# Antibody Recognition of Heat Shock Cognate 70

The target was heat shock cognate 70, modelled with this sequence: MVSEAEKYKNEDEAQKQRIGAKNALESYAYNMKSTMEDDKMKNKVSEDARKTVIDKCAEAVDWLDKNQTAEKDEFEYQHKKLEKVCQPIITKLYQAGGTPEGGMPSGMPGGGMPVGFAGTT

The starting antibody Fv, with heavy (HC) and light (LC) chains each numbered sequentially, was: VH: QVQLVESGGGLIQPGGSLRLSCAVSGFYLEYYFMTWVRQAPGKGLEWVSVISVTGYTFYADSVVGRFTISRDNSKNTLYLQMNSLRAEDTAVYYCASTYLGRGSGYAFRYWGQGTLVTVSS VL: DIQMTQSPSTLSASVGDRVTITCRASQSIGRNLAWYQQKPGKAPKLLIYDISKLQSGVPSRFSGSGSGTEFTLTISSLQPDDFATYYCQQYFLFFLTTFGQGTKVDIK

Co-folded model of the target and the binder:
Amino acid sequence: MVSEAEKYKNEDEAQKQRIGAKNALESYAYNMKSTMEDDKMKNKVSEDARKTVIDKCAEAVDWLDKNQTAEKDEFEYQHKKLEKVCQPIITKLYQAGGTPEGGMPSGMPGGGMPVGFAGTT
Amino acid sequence: QVQLVESGGGLIQPGGSLRLSCAVSGFYLEYYFMTWVRQAPGKGLEWVSVISVTGYTFYADSVVGRFTISRDNSKNTLYLQMNSLRAEDTAVYYCASTYLGRGSGYAFRYWGQGTLVTVSS
Amino acid sequence: DIQMTQSPSTLSASVGDRVTITCRASQSIGRNLAWYQQKPGKAPKLLIYDISKLQSGVPSRFSGSGSGTEFTLTISSLQPDDFATYYCQQYFLFFLTTFGQGTKVDIK
């Protein structure tokens, strides 16, 4: 028994979340692709891994271009799918940069490898 | 109308625990990379931890194994559980969020005002 | 790990001066560089991202330049509101980041 005003507010909030999910996927795909295209990555990531990430990010961007009206859950699914491909490669980069394989993996949904060394004192 | 408000800081003995909260309004935090940055008195900024849109977590080497970043998307709130606290953890703790979009990368557009944690015997 | 080194650590300047702060990365970070302003007791404020893109609401007297490993924040004519500490930040591996140690701009 949702009032007419409450129904319109719920639809507005759902649209904000849909656009949020879309923007999150786009930002991740674009920035990950740009990072792996950087020449400095040639010395840090195998050519096969770089190509895999670049290709999967390009697929996600192409999917976004063709699916502008997709639902929130579809954007979230695509984001999780892309991150599953990219996460092992990111984890290797951080392990090579200073965290041994003993670093604590954590994350929802997959329990990603915690490798984060960007702080200064 | 964007606002990030940290809470839960205070005075604690070495080896103690605290839980910090960051209440977010003006956006849905689940679609942003959410970050903790700290600043020891008279010192510079130090990145501490981040949680990704899909829930992967990463930590600075100085805190890994002792700190846990988490979120409750239904409450739009970010957390930092800090265990086994040391004098070196004394700092103002800020929550921050990335700016979503192509080319802006992961610069921190929104910051809270911080909460002070003092670890002293 | 990518170290960010700012210079100078401190500087004294007068209102109207042109101020230049540099930040050097230990390896190339592409365009993944931001600048922040911080005043005592306040949170940092984003000024510039992606080397040279001015954040909304930031005065045009602030500019950024550089490439690769060398980056510069310039204040073309220092104003009273600009006495603060400035930090650079790299985000080459996007959400994993380091900050420079800061540059304090004091009144002369």
């Amino acid at each position: 028994m949702v009032s007419e005003a409450e129904k319109y507010k719920n639809e507005d909030e759902a649209q904000k979340q849909r656009i949020g999910a879309k923007n999150a996927l786009e930002s991740y795909a674009y920035n990950m692709k740009s990072t792996m295209e950087d020449d400095k990555m040639k010395n840090k990531v195998s050519e096969d891994a770089r190509k895999t990430v670049i290709d999967k990010c390009a697929e996600a961007v192409d999917w976004l271009d063709k699916n502008q009206t997709a639902e929130k859950d579809e954007f979230e699914y695509q984001h999780k799918k892309l991150e599953k491909v990219c996460q092992p490669i990111i984890t290797k980069l951080y392990q090579a940069g200073g965290t041994p394989e003993g670093g604590m993996p954590s994350g929802m949904p997959g329990g990603g490898m915690p490798v984060g060394f960007a702080g200064t004192t | 109308q964007v606002q990030l408000v940290e809470s839960g800081g205070g005075l604690i003995q070495p080896g103690g625990s605290l839980r910090l909260s960051c209440a977010v309004s003006g956006f849905y935090l689940e679609y942003y990379f959410m970050t903790w940055v700290r600043q020891a008195p008279g010192k510079g900024l130090e990145w501490v931890s981040v949680i990704s849109v899909t829930g992967y977590t990463f930590y600075a080497d100085s805190v890994v194994g002792r700190f846990t970043i988490s979120r409750d998307n239904s409450k739009n709130t970010l957390y930092l559980q800090m265990n086994s606290l040391r004098a070196e953890d004394t700092a103002v703790y800020y929550c921050a969020s990335t700016y979503l979009g192509r080319g802006s990368g992961y610069a921190f557009r929104y910051w809270g005002q911080g909460t002070l944690v003092t670890v002293s015997s | 790990d990518i170290q960010m080194t700012q210079s100078p650590s401190t500087l004294s300047a007068s209102v109207g001066d042109r101020v230049t702060i540099t930040c050097r990365a230990s390896q190339s970070i592409g365009r993944n560089l931001a600048w922040y302003q911080q005043k005592p007791g306040k949170a940092p404020k984003l000024l510039i991202y992606d080397i040279s893109k001015l954040q909304s609401g930031v005065p045009s007297r602030f500019s950024g330049s550089g490439s690769g490993t060398e980056f510069t924040l310039t204040i073309s004519s220092l104003q009273p509101d600009d006495f603060a500490t400035y930090y650079c930040q790299q985000y080459f591996l996007f959400f994993l980041t380091t900050f420079g140690q800061g540059t304090k701009v004091d009144i002369k």

All structures, and every gain, loss or lack of change in affinity, were computed rather than measured.

## CDR-H2, CDR-H3 and the target helices

Round 1 combined HC Thr54→Ser + HC Gly103→Arg. In CDR-H2, the threonine had rested against target His79, Lys80 and Glu83, hydrogen-bonding to the glutamate; the CDR-H3 glycine had only grazed target Asn31. Predicted affinity increased, and the variant became the template. The pose shifted, and the serine kept the Glu83 bond while adding one through the backbone. Since the arginine still hardly touched the target, this bonding was a plausible cause, though neither change was tested alone.

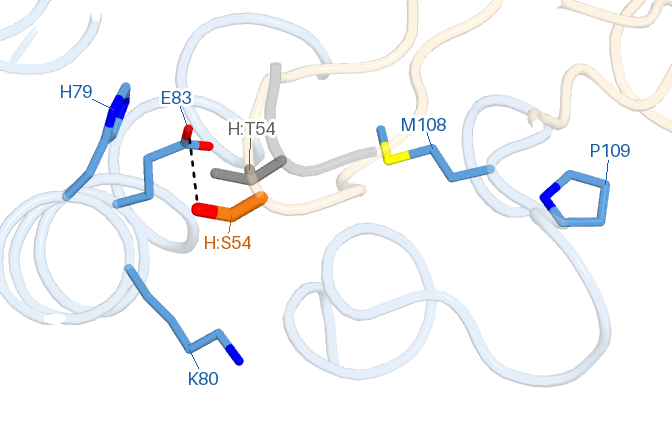
HC Thr54→Ser near target His79, Lys80 and Glu83, with the old side chain gray, the new one orange and target residues blue. In every panel, a dashed line is a polar contact in that particular model; a bond that most other predictions lack is treated as absent in the text.

Round 2 introduced HC Tyr99→Leu + HC Tyr106→Phe + LC Asn32→Lys. The old residues had merely brushed the target, at Ser27, at Tyr28 and Met32, and at Thr35, respectively. The set was predicted to be beneficial and was carried forward as the template. The long CDR-L1 lysine reached target Ser34 with a hydrogen bond, while the new HC residues made little or no contact. In the shifted pose, HC Leu100 met target Ser27 and HC Ser104 bonded to target Asn31, suggesting that CDR-H3 sat better.

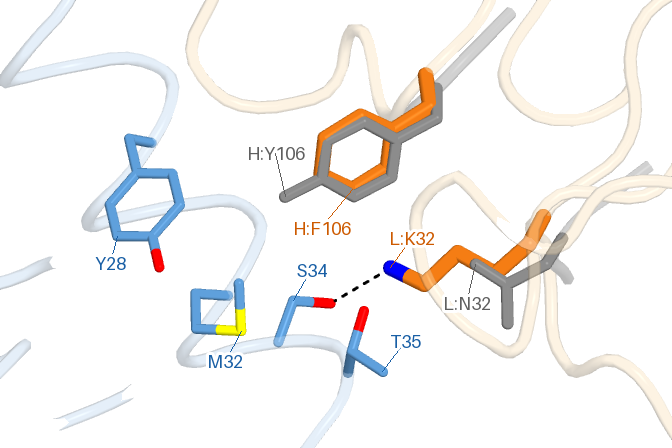
LC Asn32→Lys + HC Tyr106→Phe, with target Tyr28, Met32, Ser34 and Thr35.

## Aromatic side chains across the interface

Round 3 paired HC Tyr31→Asn + LC Lys32→Glu. The CDR-H1 tyrosine had lain across target Gln17, Gly20, Ala21 and Glu76, hydrogen-bonding to the last, and the lysine had bonded to target Ser34. Predicted affinity decreased sharply. No reliable pose emerged, so any explanation was tentative: glycine and alanine leave a flat patch on a helix, which a ring can cover better than asparagine.

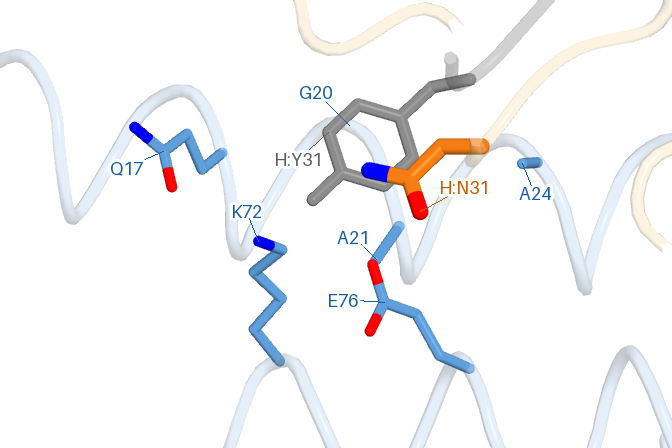
HC Tyr31→Asn, with target Gln17, Gly20, Ala21 and Glu76.

Round 4 tested HC Tyr28→Glu + HC Arg102→Tyr + LC Phe95→Ile. The tyrosine had bonded to target Glu13 and leaned on Gln17. The arginine had formed a salt bridge with target Glu26 and a hydrogen bond with Tyr30, and the phenylalanine had touched target Ile90. The combination was expected to reduce affinity greatly, and its placement was uncertain. Removing a charge pair and bringing an acid towards Glu13 could both have contributed.

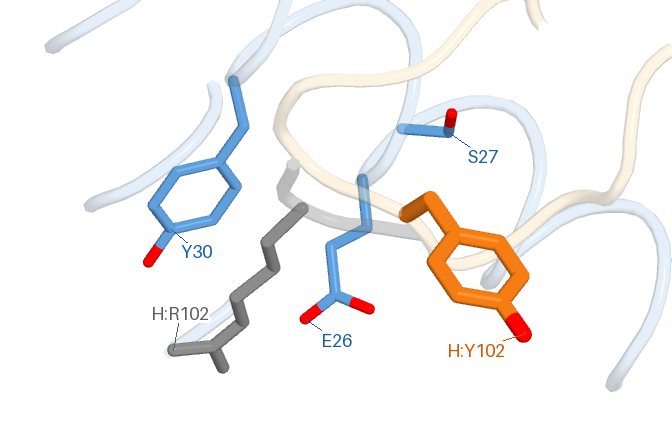
HC Arg102→Tyr laid onto the template's pose, with target Glu26, Ser27 and Tyr30.

In round 5, HC Phe33→Leu + HC Tyr59→Ile replaced a ring touching target Tyr28 and a residue with a backbone hydrogen bond to target Tyr94. The pair was predicted to be strongly deleterious. The antibody moved, and neither replacement held a steady contact. The aliphatic side chains may have lacked the reach or shape to support these loops against the target.

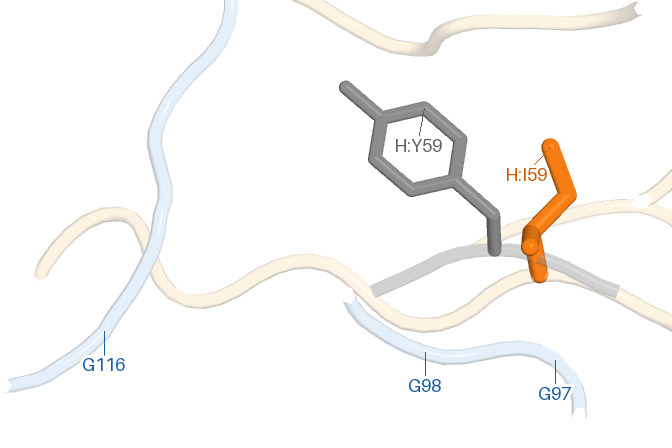
HC Tyr59→Ile, with target Gly97, Gly98 and Gly116.

Round 6 brought HC Glu30→Gly + HC Tyr31→Met + HC Phe58→Glu. The glutamate had sat near the like charge of target Glu76, the tyrosine had covered the patch around target Gly20, and the phenylalanine had met target Ile90. A large decrease in affinity was predicted. Methionine touched target Ala21, Glu76 and His79 but made no hydrogen bond, and the new glutamate left Ile90. Any relief of repulsion was apparently outweighed by the loss of the rings.

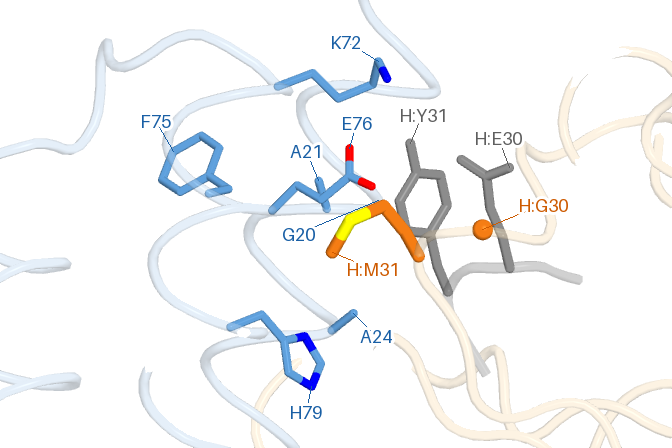
HC Tyr31→Met + HC Glu30→Gly, with target Gly20, Ala21, Glu76 and His79.

Round 7 joined HC Tyr31→Asn + HC Gly105→Ser, altering the partner of target Gln17, Gly20, Ala21 and Glu76 and a glycine with a backbone bond to target Asn31. Predicted affinity fell steeply. Asparagine retained only Gly20 and Ala21, serine made no lasting contact, and HC Leu100 lifted off the target. Shorter reach in CDR-H1 and a less pliable CDR-H3 were both possible causes.

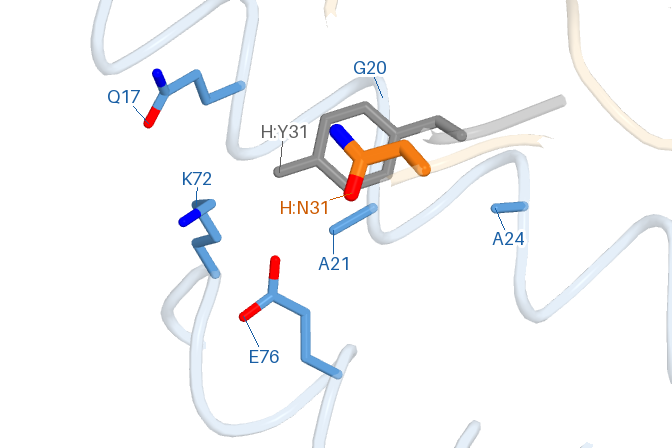
HC Tyr31→Asn, with target Gln17, Gly20, Ala21 and Glu76.

## The CDR3 loops and the flanking contacts

Round 8 comprised HC Gly101→Lys + HC Gly105→Ser + LC Phe94→Trp. Both glycines had made backbone bonds to target Asn31, the first also to Ser27. The CDR-L3 phenylalanine had nestled among target Met32, Thr35, Met36, Ile90 and Leu93. These changes were expected to reduce affinity. The backbone bonds disappeared, and tryptophan lay against target Tyr28 instead, perhaps too bulky for the hydrophobic pocket. A new salt bridge from HC Arg103 to target Glu26 did not compensate.

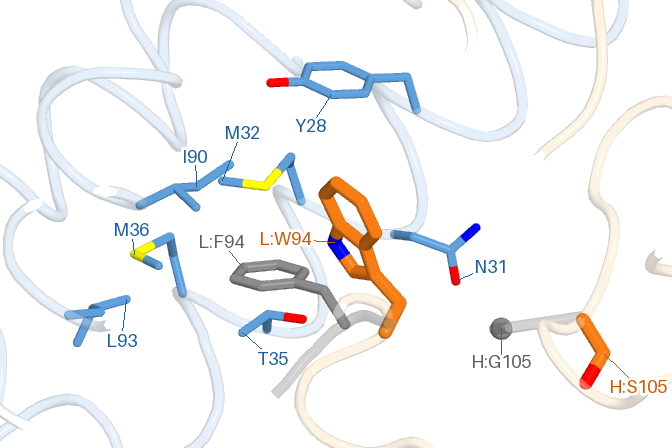
LC Phe94→Trp + HC Gly105→Ser, with target Tyr28, Asn31, Met32, Met36 and Ile90.

In round 9, HC Tyr28→Gln + HC Phe58→Asn exchanged the rings at target Glu13 and Gln17 and at target Ile90 for amides. The result was predicted to be markedly deleterious. Glutamine scarcely reached its neighbours, asparagine had no stable partner, and the shifted pose lost the bond from LC Lys32 to target Ser34. The amides probably offered too little surface to replace the rings.

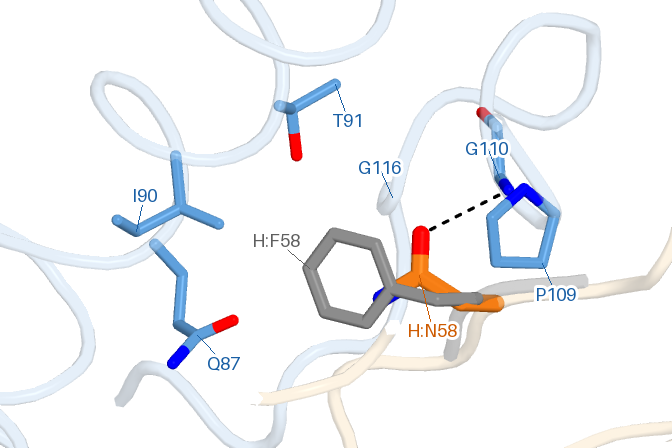
HC Phe58→Asn, with target Gln87, Ile90 and Thr91.

Round 10 applied HC Tyr31→Asp + HC Tyr56→Asp + HC Leu100→Ile. The first tyrosine had spanned target Gln17 to Ala21 and bonded to Glu76; the second had lain along target Glu83, Lys84 and Gln87. The leucine had touched target Asn23 and Ser27. Predicted affinity decreased substantially. HC Asp31 gained a salt bridge to target Lys72, but the aspartates sat near target Glu76 and Glu83, respectively, and isoleucine lost contact. Repulsion and lost packing likely outweighed the bridge.

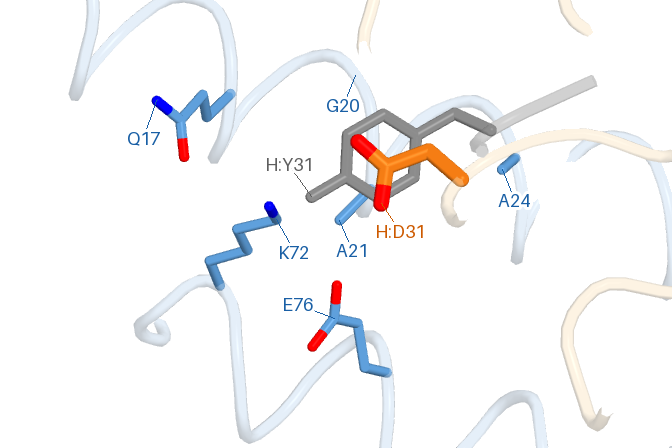
HC Tyr31→Asp, with target Gly20, Ala21, Lys72 and Glu76.

Round 11 examined HC Ser54→Tyr + LC Leu96→Gln. The serine had touched target Lys80 and bonded to Glu83, while the leucine had rested on target Tyr94. The pair was predicted to be neutral, and the template stayed. Tyrosine kept the backbone bond to Glu83, reached target His79 and bonded to the backbone of Glu76, while glutamine only skimmed Tyr94. Either both sites were tolerant, or a gain offset a loss.

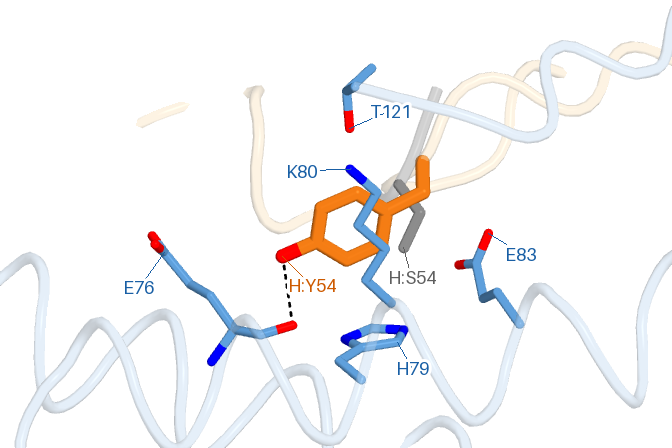
HC Ser54→Tyr, with target Glu76, His79, Lys80 and Glu83.

Round 12 placed charges through HC Tyr28→Arg + HC Ser104→Asp + LC Leu96→Glu. The tyrosine had engaged target Glu13 and Gln17, the serine had bonded to target Ser27 and Asn31, and the leucine had met target Tyr94. A large reduction in affinity was expected. Arginine formed no salt bridge with Glu13, aspartate kept only a backbone bond to Asn31, and glutamate left Tyr94. Charges without partners seemed poor substitutes for the earlier contacts.

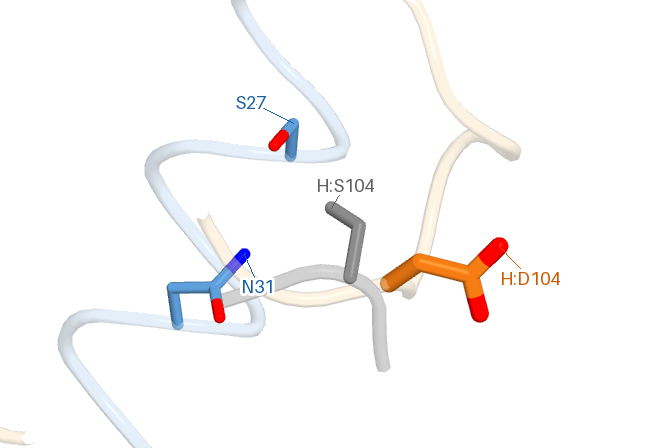
HC Ser104→Asp, with target Ser27 and Asn31.

## Hydroxyl groups and hydrophobic contacts

Round 13 combined HC Tyr31→Phe + LC Phe94→Arg, altering the tyrosine bonded to target Glu76 and the ring enclosed by target Met32, Met36 and Ile90. Predicted affinity dropped heavily, and no dependable pose was found. Burying a charge among nonpolar residues would be costly, so this round could not establish how much the tyrosine's hydroxyl mattered.

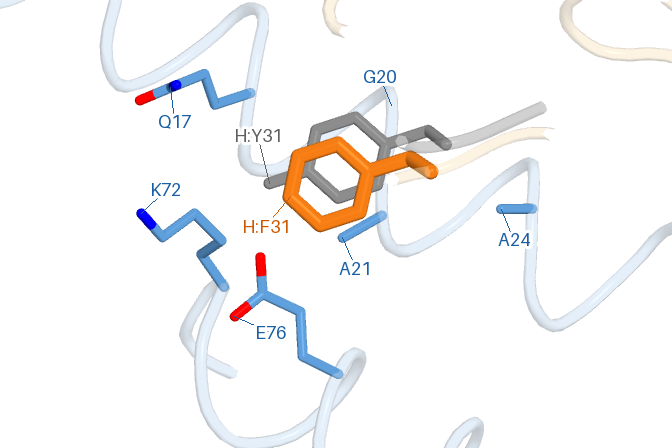
HC Tyr31→Phe laid onto the template's pose, with target Gln17, Gly20, Ala21 and Glu76.

In round 14, HC Tyr56→Phe + LC Leu96→Val trimmed the residues lying on target Glu83, Lys84 and Gln87 and on target Tyr94. Predicted affinity was essentially unchanged, and the template was retained. Phenylalanine still met Glu83 and Gln87, and valine still met Tyr94. The hydroxyl, which had made no hydrogen bond to the target, appeared dispensable.

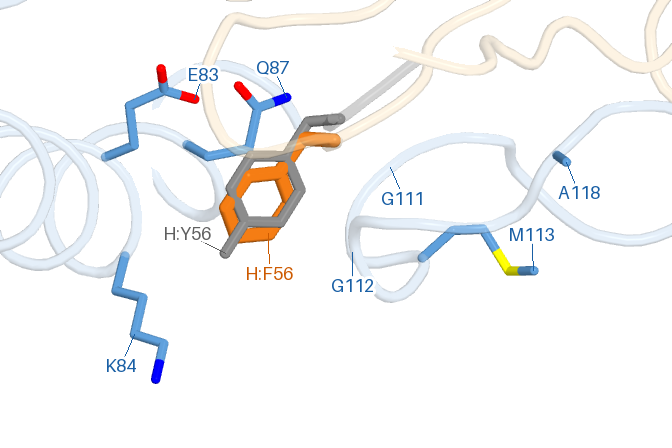
HC Tyr56→Phe, with target Glu83, Lys84 and Gln87.

Round 15 tried HC Gly101→Lys + LC Leu93→Tyr. The glycine had made backbone bonds to target Ser27 and Asn31, and the leucine had touched target Met41, Lys44 and Leu93. The changes were predicted to be highly deleterious. Tyrosine kept all but Lys44, whereas the new lysine found no steady contact, and HC Leu100 and HC Ser104 also lost interactions. As in round 8, a side chain at HC position 101 may have unseated the loop.

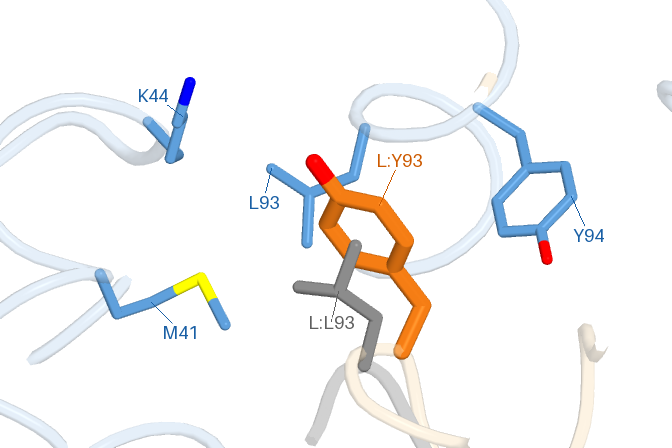
LC Leu93→Tyr, with target Met41, Lys44, Leu93 and Tyr94.

Round 16 restored starting residues with HC Ser54→Thr + HC Leu99→Tyr + LC Lys32→Asn. The serine had bonded to target Glu83, the leucine had grazed target Ser27, and the lysine had bonded to target Ser34. The reversal was expected to reduce affinity. The backbone bond to Glu83, the Ser34 bond and the contacts of HC Leu100 all vanished, which supported the value of these positions as a group.

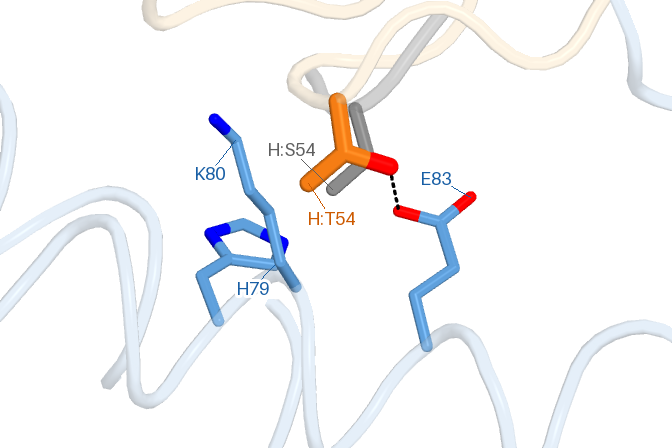
HC Ser54→Thr, with target His79, Lys80 and Glu83.

## The interface as a whole

The best design was the round 2 template, carrying HC Thr54→Ser + HC Tyr99→Leu + HC Gly103→Arg + HC Tyr106→Phe + LC Asn32→Lys. Its interface was modelled with confidence, and its predicted affinity was far above that of the starting antibody.

Its sequence was: VH: QVQLVESGGGLIQPGGSLRLSCAVSGFYLEYYFMTWVRQAPGKGLEWVSVISVSGYTFYADSVVGRFTISRDNSKNTLYLQMNSLRAEDTAVYYCASTLLGRRSGFAFRYWGQGTLVTVSS VL: DIQMTQSPSTLSASVGDRVTITCRASQSIGRKLAWYQQKPGKAPKLLIYDISKLQSGVPSRFSGSGSGTEFTLTISSLQPDDFATYYCQQYFLFFLTTFGQGTKVDIK

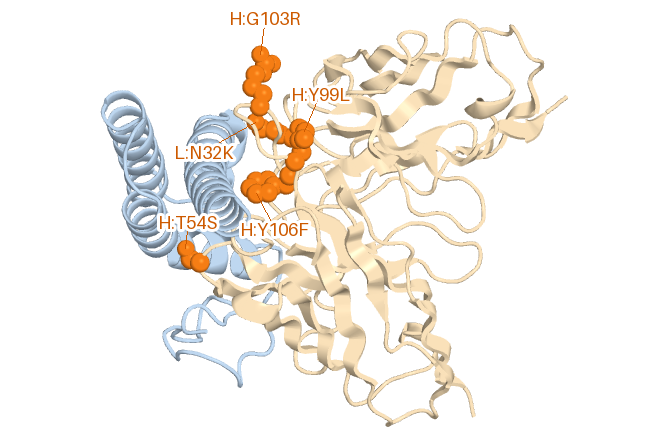
The final complex, with the target pale blue, the antibody pale orange and side chains that differ from the start as orange spheres.

Because changes always came in groups, the preference at any single position remained an inference. The predictions favored aromatic rings on the helices: HC Tyr28 at target Glu13 and Gln17, HC Tyr31 over target Gly20 and Ala21, HC Phe33 at target Tyr28, HC Phe58 at target Ile90, and LC Phe94 in the pocket around target Met32 and Met36.

They also favored glycines at HC positions 101 and 105, with HC Leu100 and HC Ser104 holding CDR-H3 close to target Ser27 and Asn31. Useful polar partners appeared to be HC Arg102 for target Glu26, LC Lys32 for target Ser34, and serine or tyrosine at HC position 54 for target Glu83. Phenylalanine was tolerated at HC position 56, as were valine and glutamine at LC position 96. The predictions weighed against trading rings for smaller or charged residues, placing acids near target Glu13, Glu76 or Glu83, putting bulk or charge in the hydrophobic pocket, and adding side chains to the contacting glycines of CDR-H3.